The target is a transglycosylase SLT domain-containing protein with the sequence MKHRLATLFSWALTLSSAIFPSQSYAVAVADRMAKDENPTKNEQKEIRWTKSLSKSYAKALISAQYENWSNSEYKALLKLWGKESNWDHTADNPKSSAFGIPQLMGLKPSTPAPEQIARGLAYIQHRYGKPSIAWAHWRRYGWY

The starting design is a 63-residue minibinder with the sequence MTKEQQKKIYYAIAKVLFSDNKLKVSEEKKELFYKYVDKIIDNSDKEVAFEKFLIVFHLFFLQ

Co-folded model of the target and the binder:
């Protein structure tokens, strides 16, 4: 009985060490990021640009820089870029130079997702004024 | 854009990311993260600063 309890404690400690980085690792990286040093390639791999994160970033950027766009404008954007790219920052149109989440001409494949989103919102503002107008255009013509 | 404007934007982004991802975050951990955000912005070019912000956010909250 005591042998099995000791084994469980050992296993639990090993599992905790192996599965999750310690808080000190996160702080050590943050300390380095706070200096005038560039991230390493391994540190860059800590960023996982999921659809969920891309959508959250777009919402955050609208809230910070497009305050006159209501939540209904964000909902229209969700639909528009859902149709354009399925919110995949690596989406590449084989029939044109359109690329990324917004499917914009002139985006390089190396363009990071946050820059793709920022440029896509600027394009929507410039050409359509707001996402719901861009979405209406897409519904009529199949492009925006 | 000034560094102070950049900080306001990054704070707004963090607030949305906390809310949308339903992150259970202690105020102590938020305060520590924001201190790092300030330093990152003060010491980095804009493009690199945002990448650093996301790396630290992921390590602090999205492991």
């Amino acid at each position: 009985m005591k042998h099995r309890l000791a084994t469980l404690f050992s296993w639990a400690l090993t599992l905790s060490s192996a599965i999750f980085p310690s808080q000190s690792y996160a702080v050590a990286v943050a300390d380095r990021m706070a200096k005038d040093e560039n991230p390493t390639k391994n540190e860059q791999k800590e960023i996982r640009w999921t659809k969920s994160l891309s959508k959250s970033y777009a919402k955050a950027l609208i809230s910070a820089q497009y305050e006159n766009w209501s939540n209904s404008e964000y909902k229209a954007l969700l639909k528009l870029w859902g149709k354009e790219s399925n919110w995949d920052h690596t989406a590449d149109n084989p029939k044109s130079s359109a690329f990324g989440i917004p499917q914009l001409m002139g985006l390089k494949p190396s363009t990071p997702a946050p820059e793709q989103i920022a440029r896509g919102l600027a394009y929507i503002q410039h050409r359509y004024g707001k996402p719901s107008i861009a979405w209406a255009h897409w519904r009529r013509y199949g492009w925006y | 854009m000034t560094k102070e404007q950049q900080k306001k934007i990054y704070y707004a982004i963090a607030k949305v990311l906390f809310s949308d991802n339903k992150l259970k975050v202690s105020e102590e951990k938020k305060e520590l993260f924001y201190k790092y955000v300030d330093k990152i912005i003060d010491n980095s070019d804009k493009e690199v600063a945002f990448e650093k912000f996301l790396i630290v956010f992921h390590l602090f909250f999205l492991q």

All structures and effects on binding described here are computed predictions, and none is a laboratory measurement.

The first mutant carries S44H, in a loop of the binder, and its predicted affinity is lower than that of the starting design. The original serine only grazes target M33. Histidine reaches further, resting against target A34 and forming a hydrogen bond to the backbone of K35, while binder E51 loses its contact with target P39. The added contacts do not explain the decline, and the starting design remains the running best.

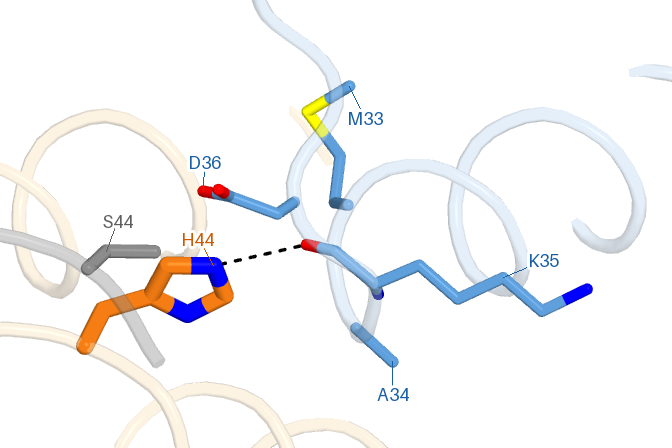
The S44H swap beside target M33, A34, K35 and D36, with the old side chain in gray, the new one in orange and target residues in blue. These views use one predicted model apiece and draw its polar contacts as dashes; a bond that most other predictions lack is treated as absent in the text.

With K52R, in helix 3, predicted affinity is essentially unchanged. The lysine lies against target M33 and P39 and donates hydrogen bonds to the backbone of M33, K35 and E37. Arginine keeps the packing on M33 but exchanges the rest for a salt bridge with target D36 and a hydrogen bond to N38. One polar network appears to substitute for another, and the swap is not adopted.

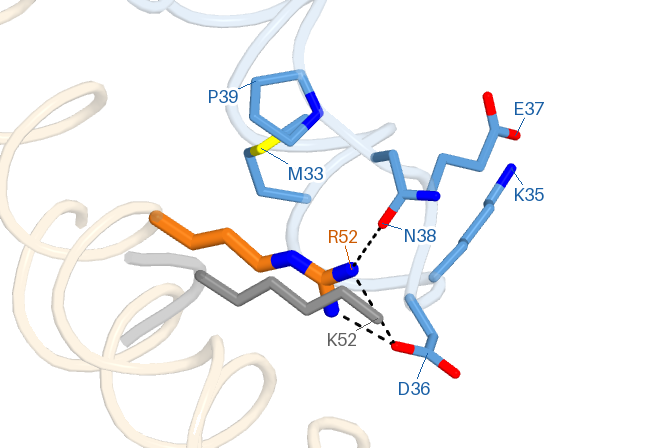
The K52R swap with target M33 and the stretch from K35 to P39.

F60Y, near the end of helix 3, is predicted to be harmful. Both rings cover target A26, V27 and A30, but in the mutant, binder H58 loses its packing on target I47 and its hydrogen bond to the backbone of R48. The small nonpolar side chains of this patch offer a hydroxyl group no partner, which may be why phenylalanine suits it better.

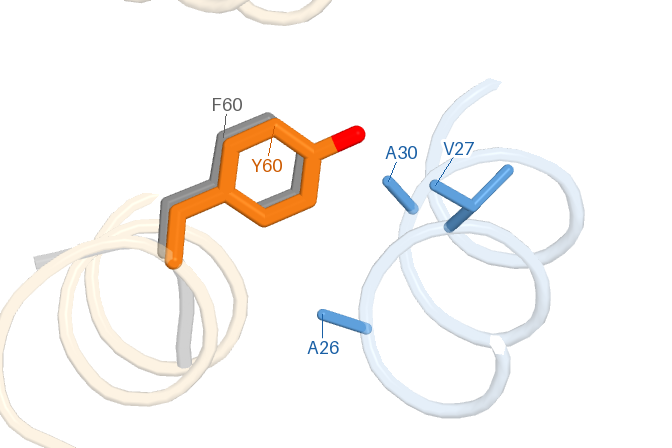
The F60Y swap against target A26, V27 and A30.

Predicted affinity decreases sharply with K52T. The mutant cannot be placed on the target with confidence, so its contacts are unknown. Threonine is short and branched at the beta carbon, and it probably cannot reach the target backbone carbonyls that the lysine engages.

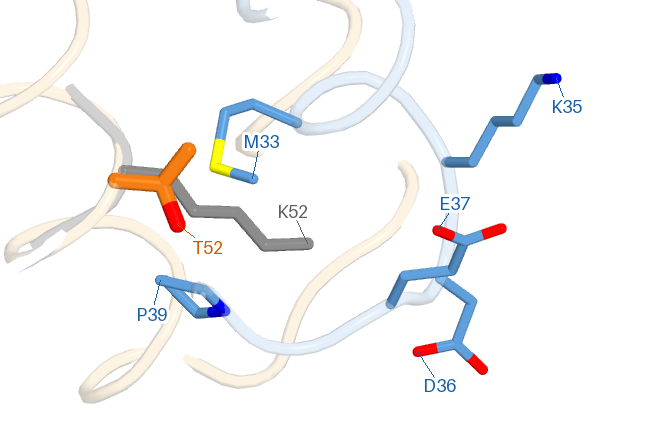
The K52T swap, laid onto the pose of the running best, near target M33, K35, D36, E37 and P39.

The double mutant K52I/H58V, with both swaps in helix 3, has a much lower predicted affinity. Again no reliable binding geometry emerges. Isoleucine cannot make the side-chain hydrogen bonds of K52, and valine replaces a histidine that lies along target E46 and I47 and bonds to the backbone of R48. The result resembles that of K52T, although the share of each swap cannot be separated.

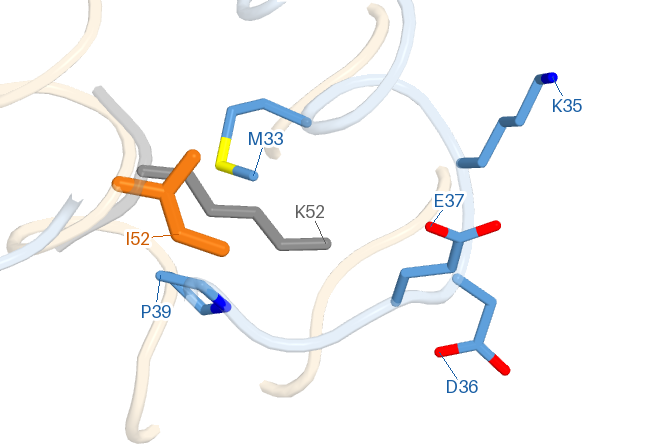
The K52I swap of the K52I/H58V mutant, with target M33, K35, D36, E37 and P39.

In helix 1, D20W is predicted to be very harmful. The aspartate accepts a hydrogen bond from target S56 and forms a salt bridge with K59, whereas tryptophan merely leans on K59. This site seems to reward charge and hydrogen bonding, for which a large aromatic surface is a poor substitute.

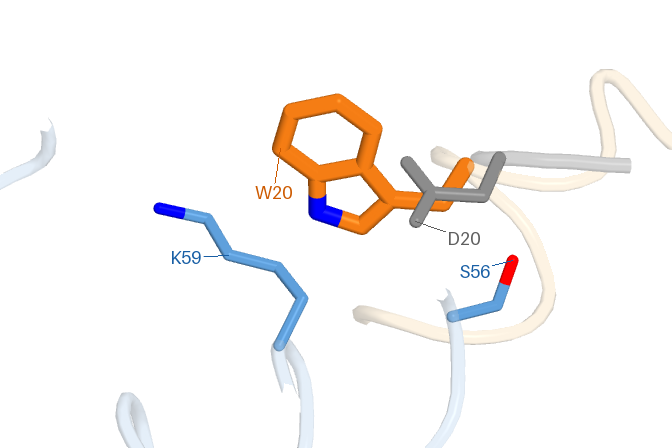
The D20W swap beside target S56 and K59.

V56W, in helix 3, lowers predicted affinity. Valine fits against target A30 and M33. Tryptophan spreads over target V29, R32, M33, E37 and P39, but the binder shifts, breaking the salt bridge from binder D20 to target K59 and the hydrogen bond from binder Y36 to target D31. The indole is probably too large for this space and gains its contacts at the expense of others across the interface.

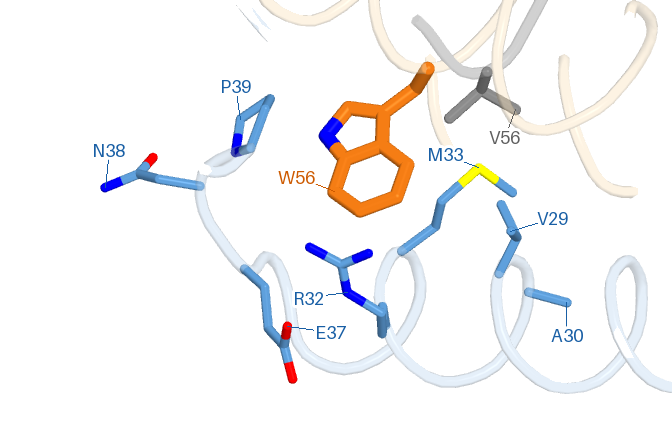
The V56W swap among target V29, A30, R32, M33, E37, N38 and P39.

The helix 3 swap H58Q is predicted to be harmless, though it brings no gain. Glutamine preserves the hydrogen bond to the backbone of target R48 while giving up the packing of histidine on E46 and I47. The ring thus appears dispensable, at least when a polar side chain takes its place. The running best keeps H58.

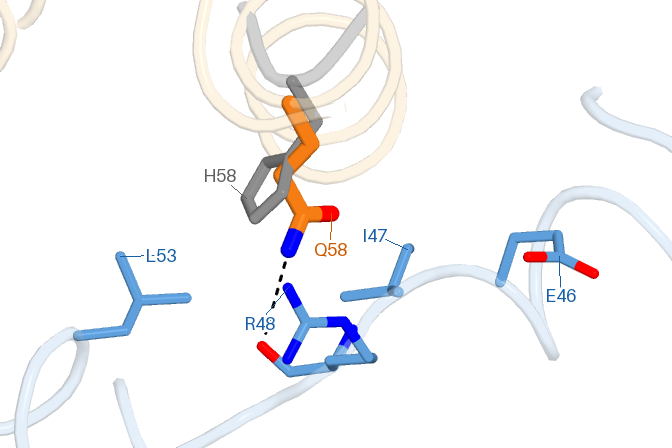
The H58Q swap with target E46, I47, R48 and L53.

Shortening a helix 2 side chain by I40V leaves predicted affinity about where it was. Both residues touch target M33, and no other contact changes. The extra carbon of isoleucine seems to contribute little, and the swap is not carried forward.

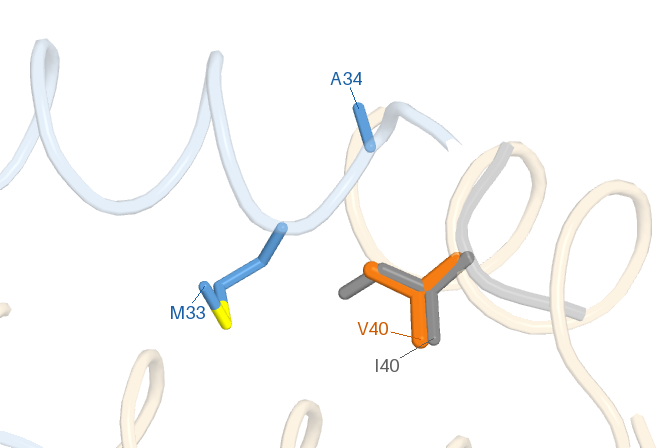
The I40V swap next to target M33 and A34.

I9K, in helix 1, makes no appreciable difference to predicted affinity. Isoleucine only brushes target A64 and Q65, and the longer lysine settles against both, while binder I13 loses contact with target Y57. The new charge forms no salt bridge, and the small changes in packing may cancel. The starting design is still the running best.

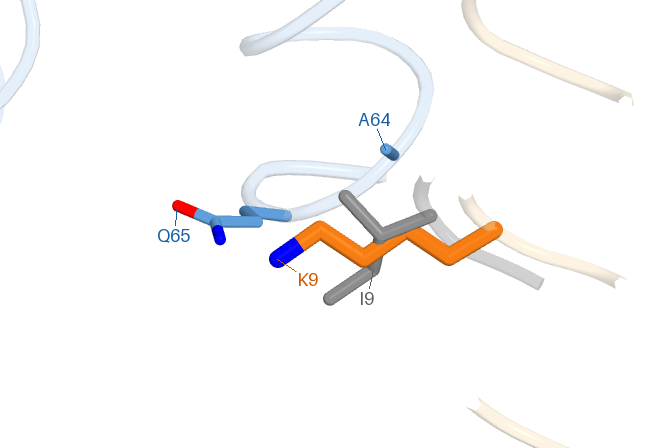
The I9K swap beside target A64 and Q65.

For K52I/I55L, both in helix 3, predicted affinity is far lower. In the running best, binder I55 sits among target P39, E43, Q44 and I47, but the mutant has no dependable pose to compare. Neither swap is tested alone here, yet every mutant that puts a beta-branched, uncharged residue at position 52 loses its defined placement, which suggests a need for a long, basic side chain.

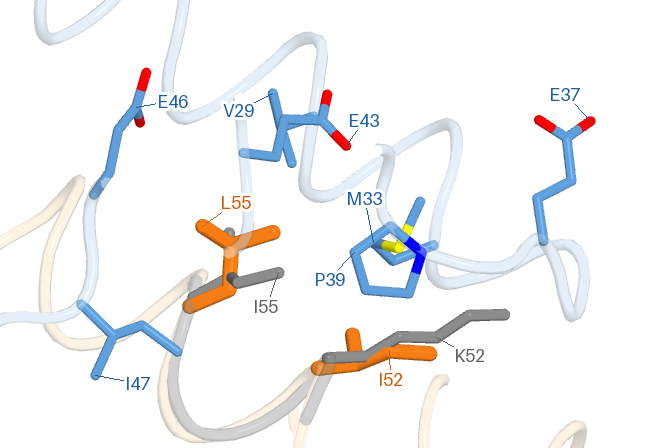
The K52I and I55L swaps with target V29, M33, E37, P39, E43, E46 and I47.

With I13F/V16A, in helix 1, predicted affinity increases greatly. Binder I13 touches target Y57 and A60, and phenylalanine keeps both while extending to L53 and S56. One helical turn away, the change from valine to alanine retains target K59 and trades A60 for S56. Further along the helix, binder K8 gains packing on target A64 and a salt bridge with E67, and binder I9 meets target L61, although some helix 3 contacts are lost. A larger residue paired with a smaller neighbour plausibly seats helix 1 better, but this mutant alone cannot divide the credit. It becomes the running best.

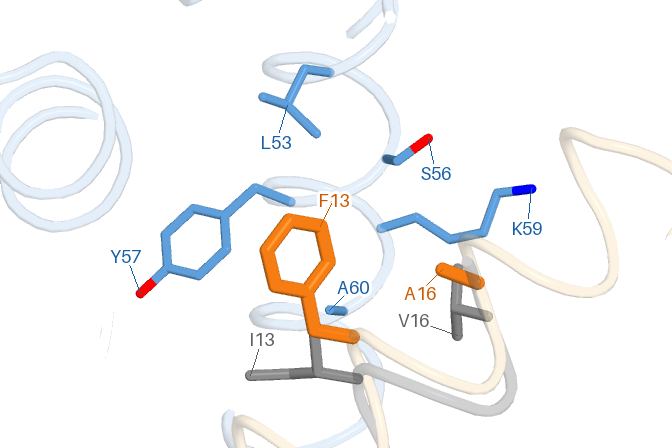
The I13F and V16A swaps against target L53, S56, Y57, K59 and A60.

K52R, now made on the I13F/V16A background, is predicted to be helpful. Arginine again packs against target M33 and D36, pairs with the charge of D36 and bonds to N38. This time it also retains the hydrogen bond to the backbone of target E37, and binder E51 regains its packing on target Q44. These differences may explain why a previously neutral swap now helps, and they suggest that its value depends on the rest of the binder. The running best becomes I13F/V16A/K52R.

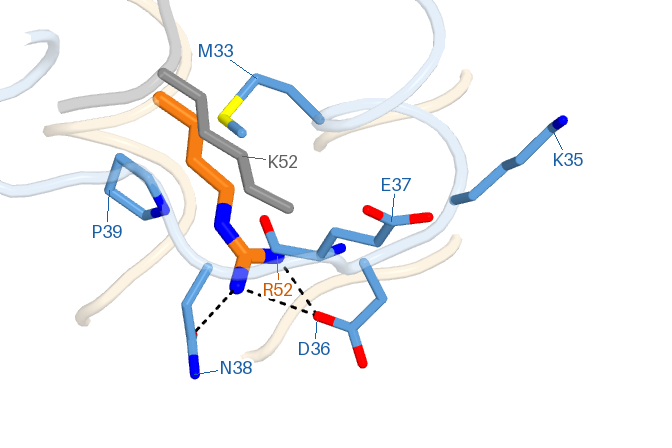
The K52R swap on the I13F/V16A background, with target M33 and K35 through P39.

Predicted affinity is higher with F50M, in helix 3. Phenylalanine contacts target W49, Y57 and P114. Methionine keeps the two aromatic partners and releases P114, while binder F13 gains contact with W49. A flexible, slimmer side chain may leave more room for F13 in the hydrophobic patch that the two positions share. F50M joins the running best.

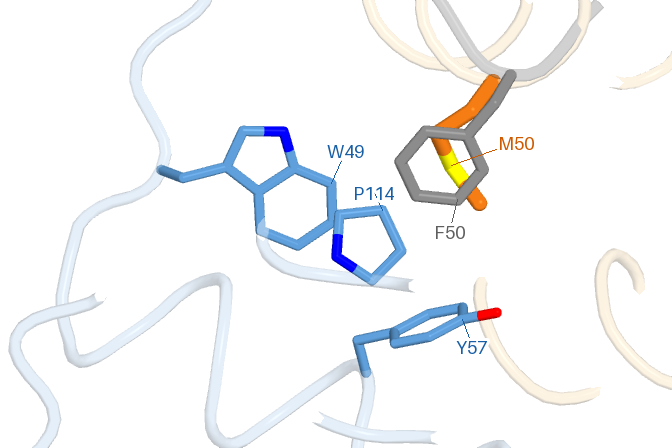
The F50M swap with target W49, Y57 and P114.

F13V causes a large decrease in predicted affinity. Where phenylalanine spans target W49, L53, S56, Y57 and A60, valine reaches only Y57. Binder K8 also loses its hold on target A64 and E67, so the ring seems both to fill this surface and to position the nearby part of helix 1.

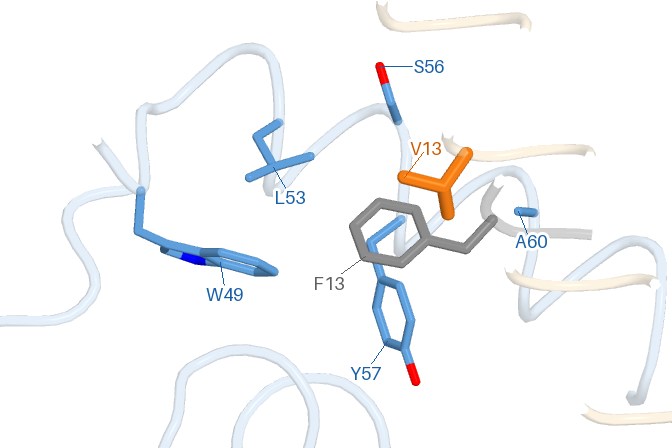
The F13V swap facing target W49, L53, S56, Y57 and A60.

The pair I9R/I55L, in helices 1 and 3, is predicted to be strongly harmful. In the running best, binder I9 lies against target Y57, L61 and Q65, whereas arginine finds no stable partner. Leucine at position 55 keeps target P39 and I47 but exchanges E43 for V29. The binder shifts, and its K8 parts from target A64 and E67. Either a charge in a largely nonpolar site or the altered branching at position 55 could be responsible.

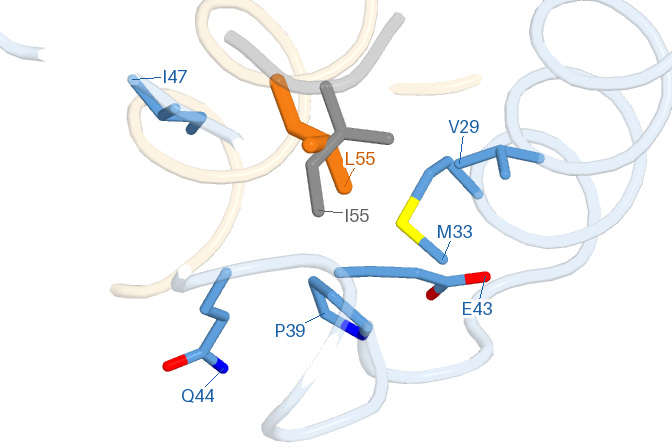
The I55L swap of the I9R/I55L mutant, with target V29, M33, P39, E43, Q44 and I47.

When F13I restores the original residue, predicted affinity is much lower. Isoleucine touches only target Y57 and A60, and the contacts of binder K8 with target A64 and E67 disappear again. Because A16 is still present, this mutant isolates position 13 and indicates that the alanine cannot sustain the predicted gain without the phenylalanine.

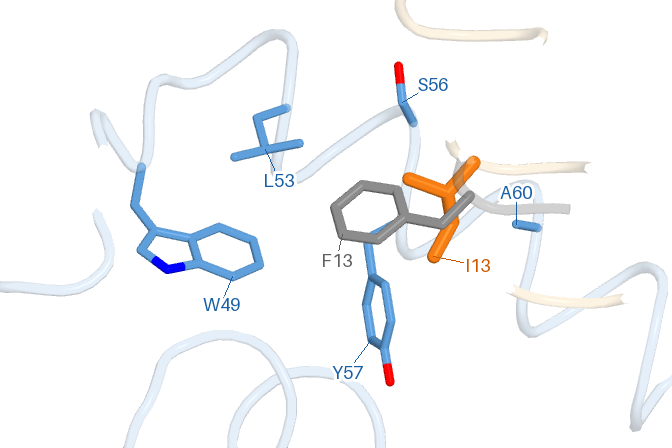
The F13I swap with target W49, L53, S56, Y57 and A60.

F13I/E47P combines that reversion with a proline early in helix 3, and predicted affinity decreases steeply. Binder position 47 makes no lasting contact with the target as either residue. Isoleucine is again confined to target Y57 and A60, and binder K8 loses the same interactions. F13I alone suffices for a large loss, so little can be inferred about the proline.

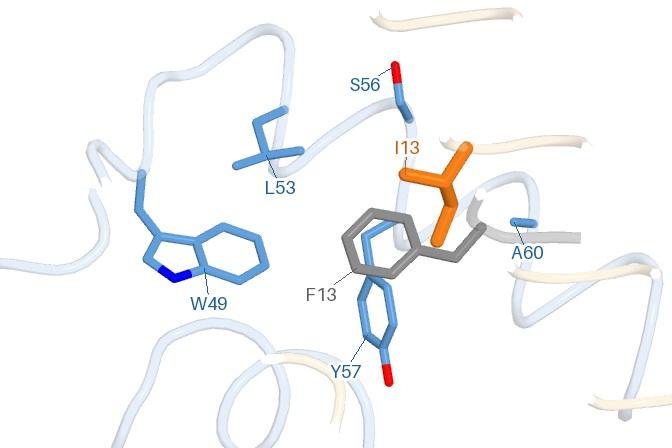
The F13I swap of the F13I/E47P mutant, with target W49, L53, S56, Y57 and A60.

The best design overall is I13F/V16A/F50M/K52R, which has a confidently modelled interface and a predicted affinity far higher than that of the starting design. Its sequence is MTKEQQKKIYYAFAKALFSDNKLKVSEEKKELFYKYVDKIIDNSDKEVAMERFLIVFHLFFLQ

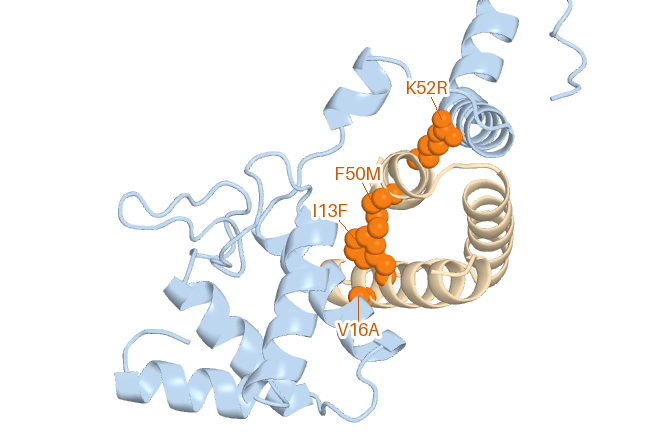
The whole final complex, with the target in pale blue, the binder in pale orange and the side chains that differ from the start as orange spheres.

Against this target, the predictions favor a binder with closely fitted hydrophobic side chains flanked by complementary charges. On helix 1, they favor phenylalanine at position 13, covering the target surface from W49 to A60, accompanied by a small A16 and a nonpolar I9. On either side, binder K8 pairs with target E67, and binder D20 with target S56 and K59. Helix 2 contributes Y36, K39, I40 and N43 along target A30 to A34, with valine tolerated at position 40.

On helix 3, the predictions favor a flexible methionine at position 50 and a long, basic residue at 52, preferably arginine once F13 and A16 are present, to engage the target loop around D36. Binder L54, I55, V56, L59 and F60 supply nonpolar packing, and position 58 accepts histidine or glutamine. The predictions disfavor beta-branched residues at 13 or 52, tryptophan in place of D20 or the compact V56, and a hydroxyl on the ring of F60. They also caution against adding local contacts at the cost of displacing the rest of the interface.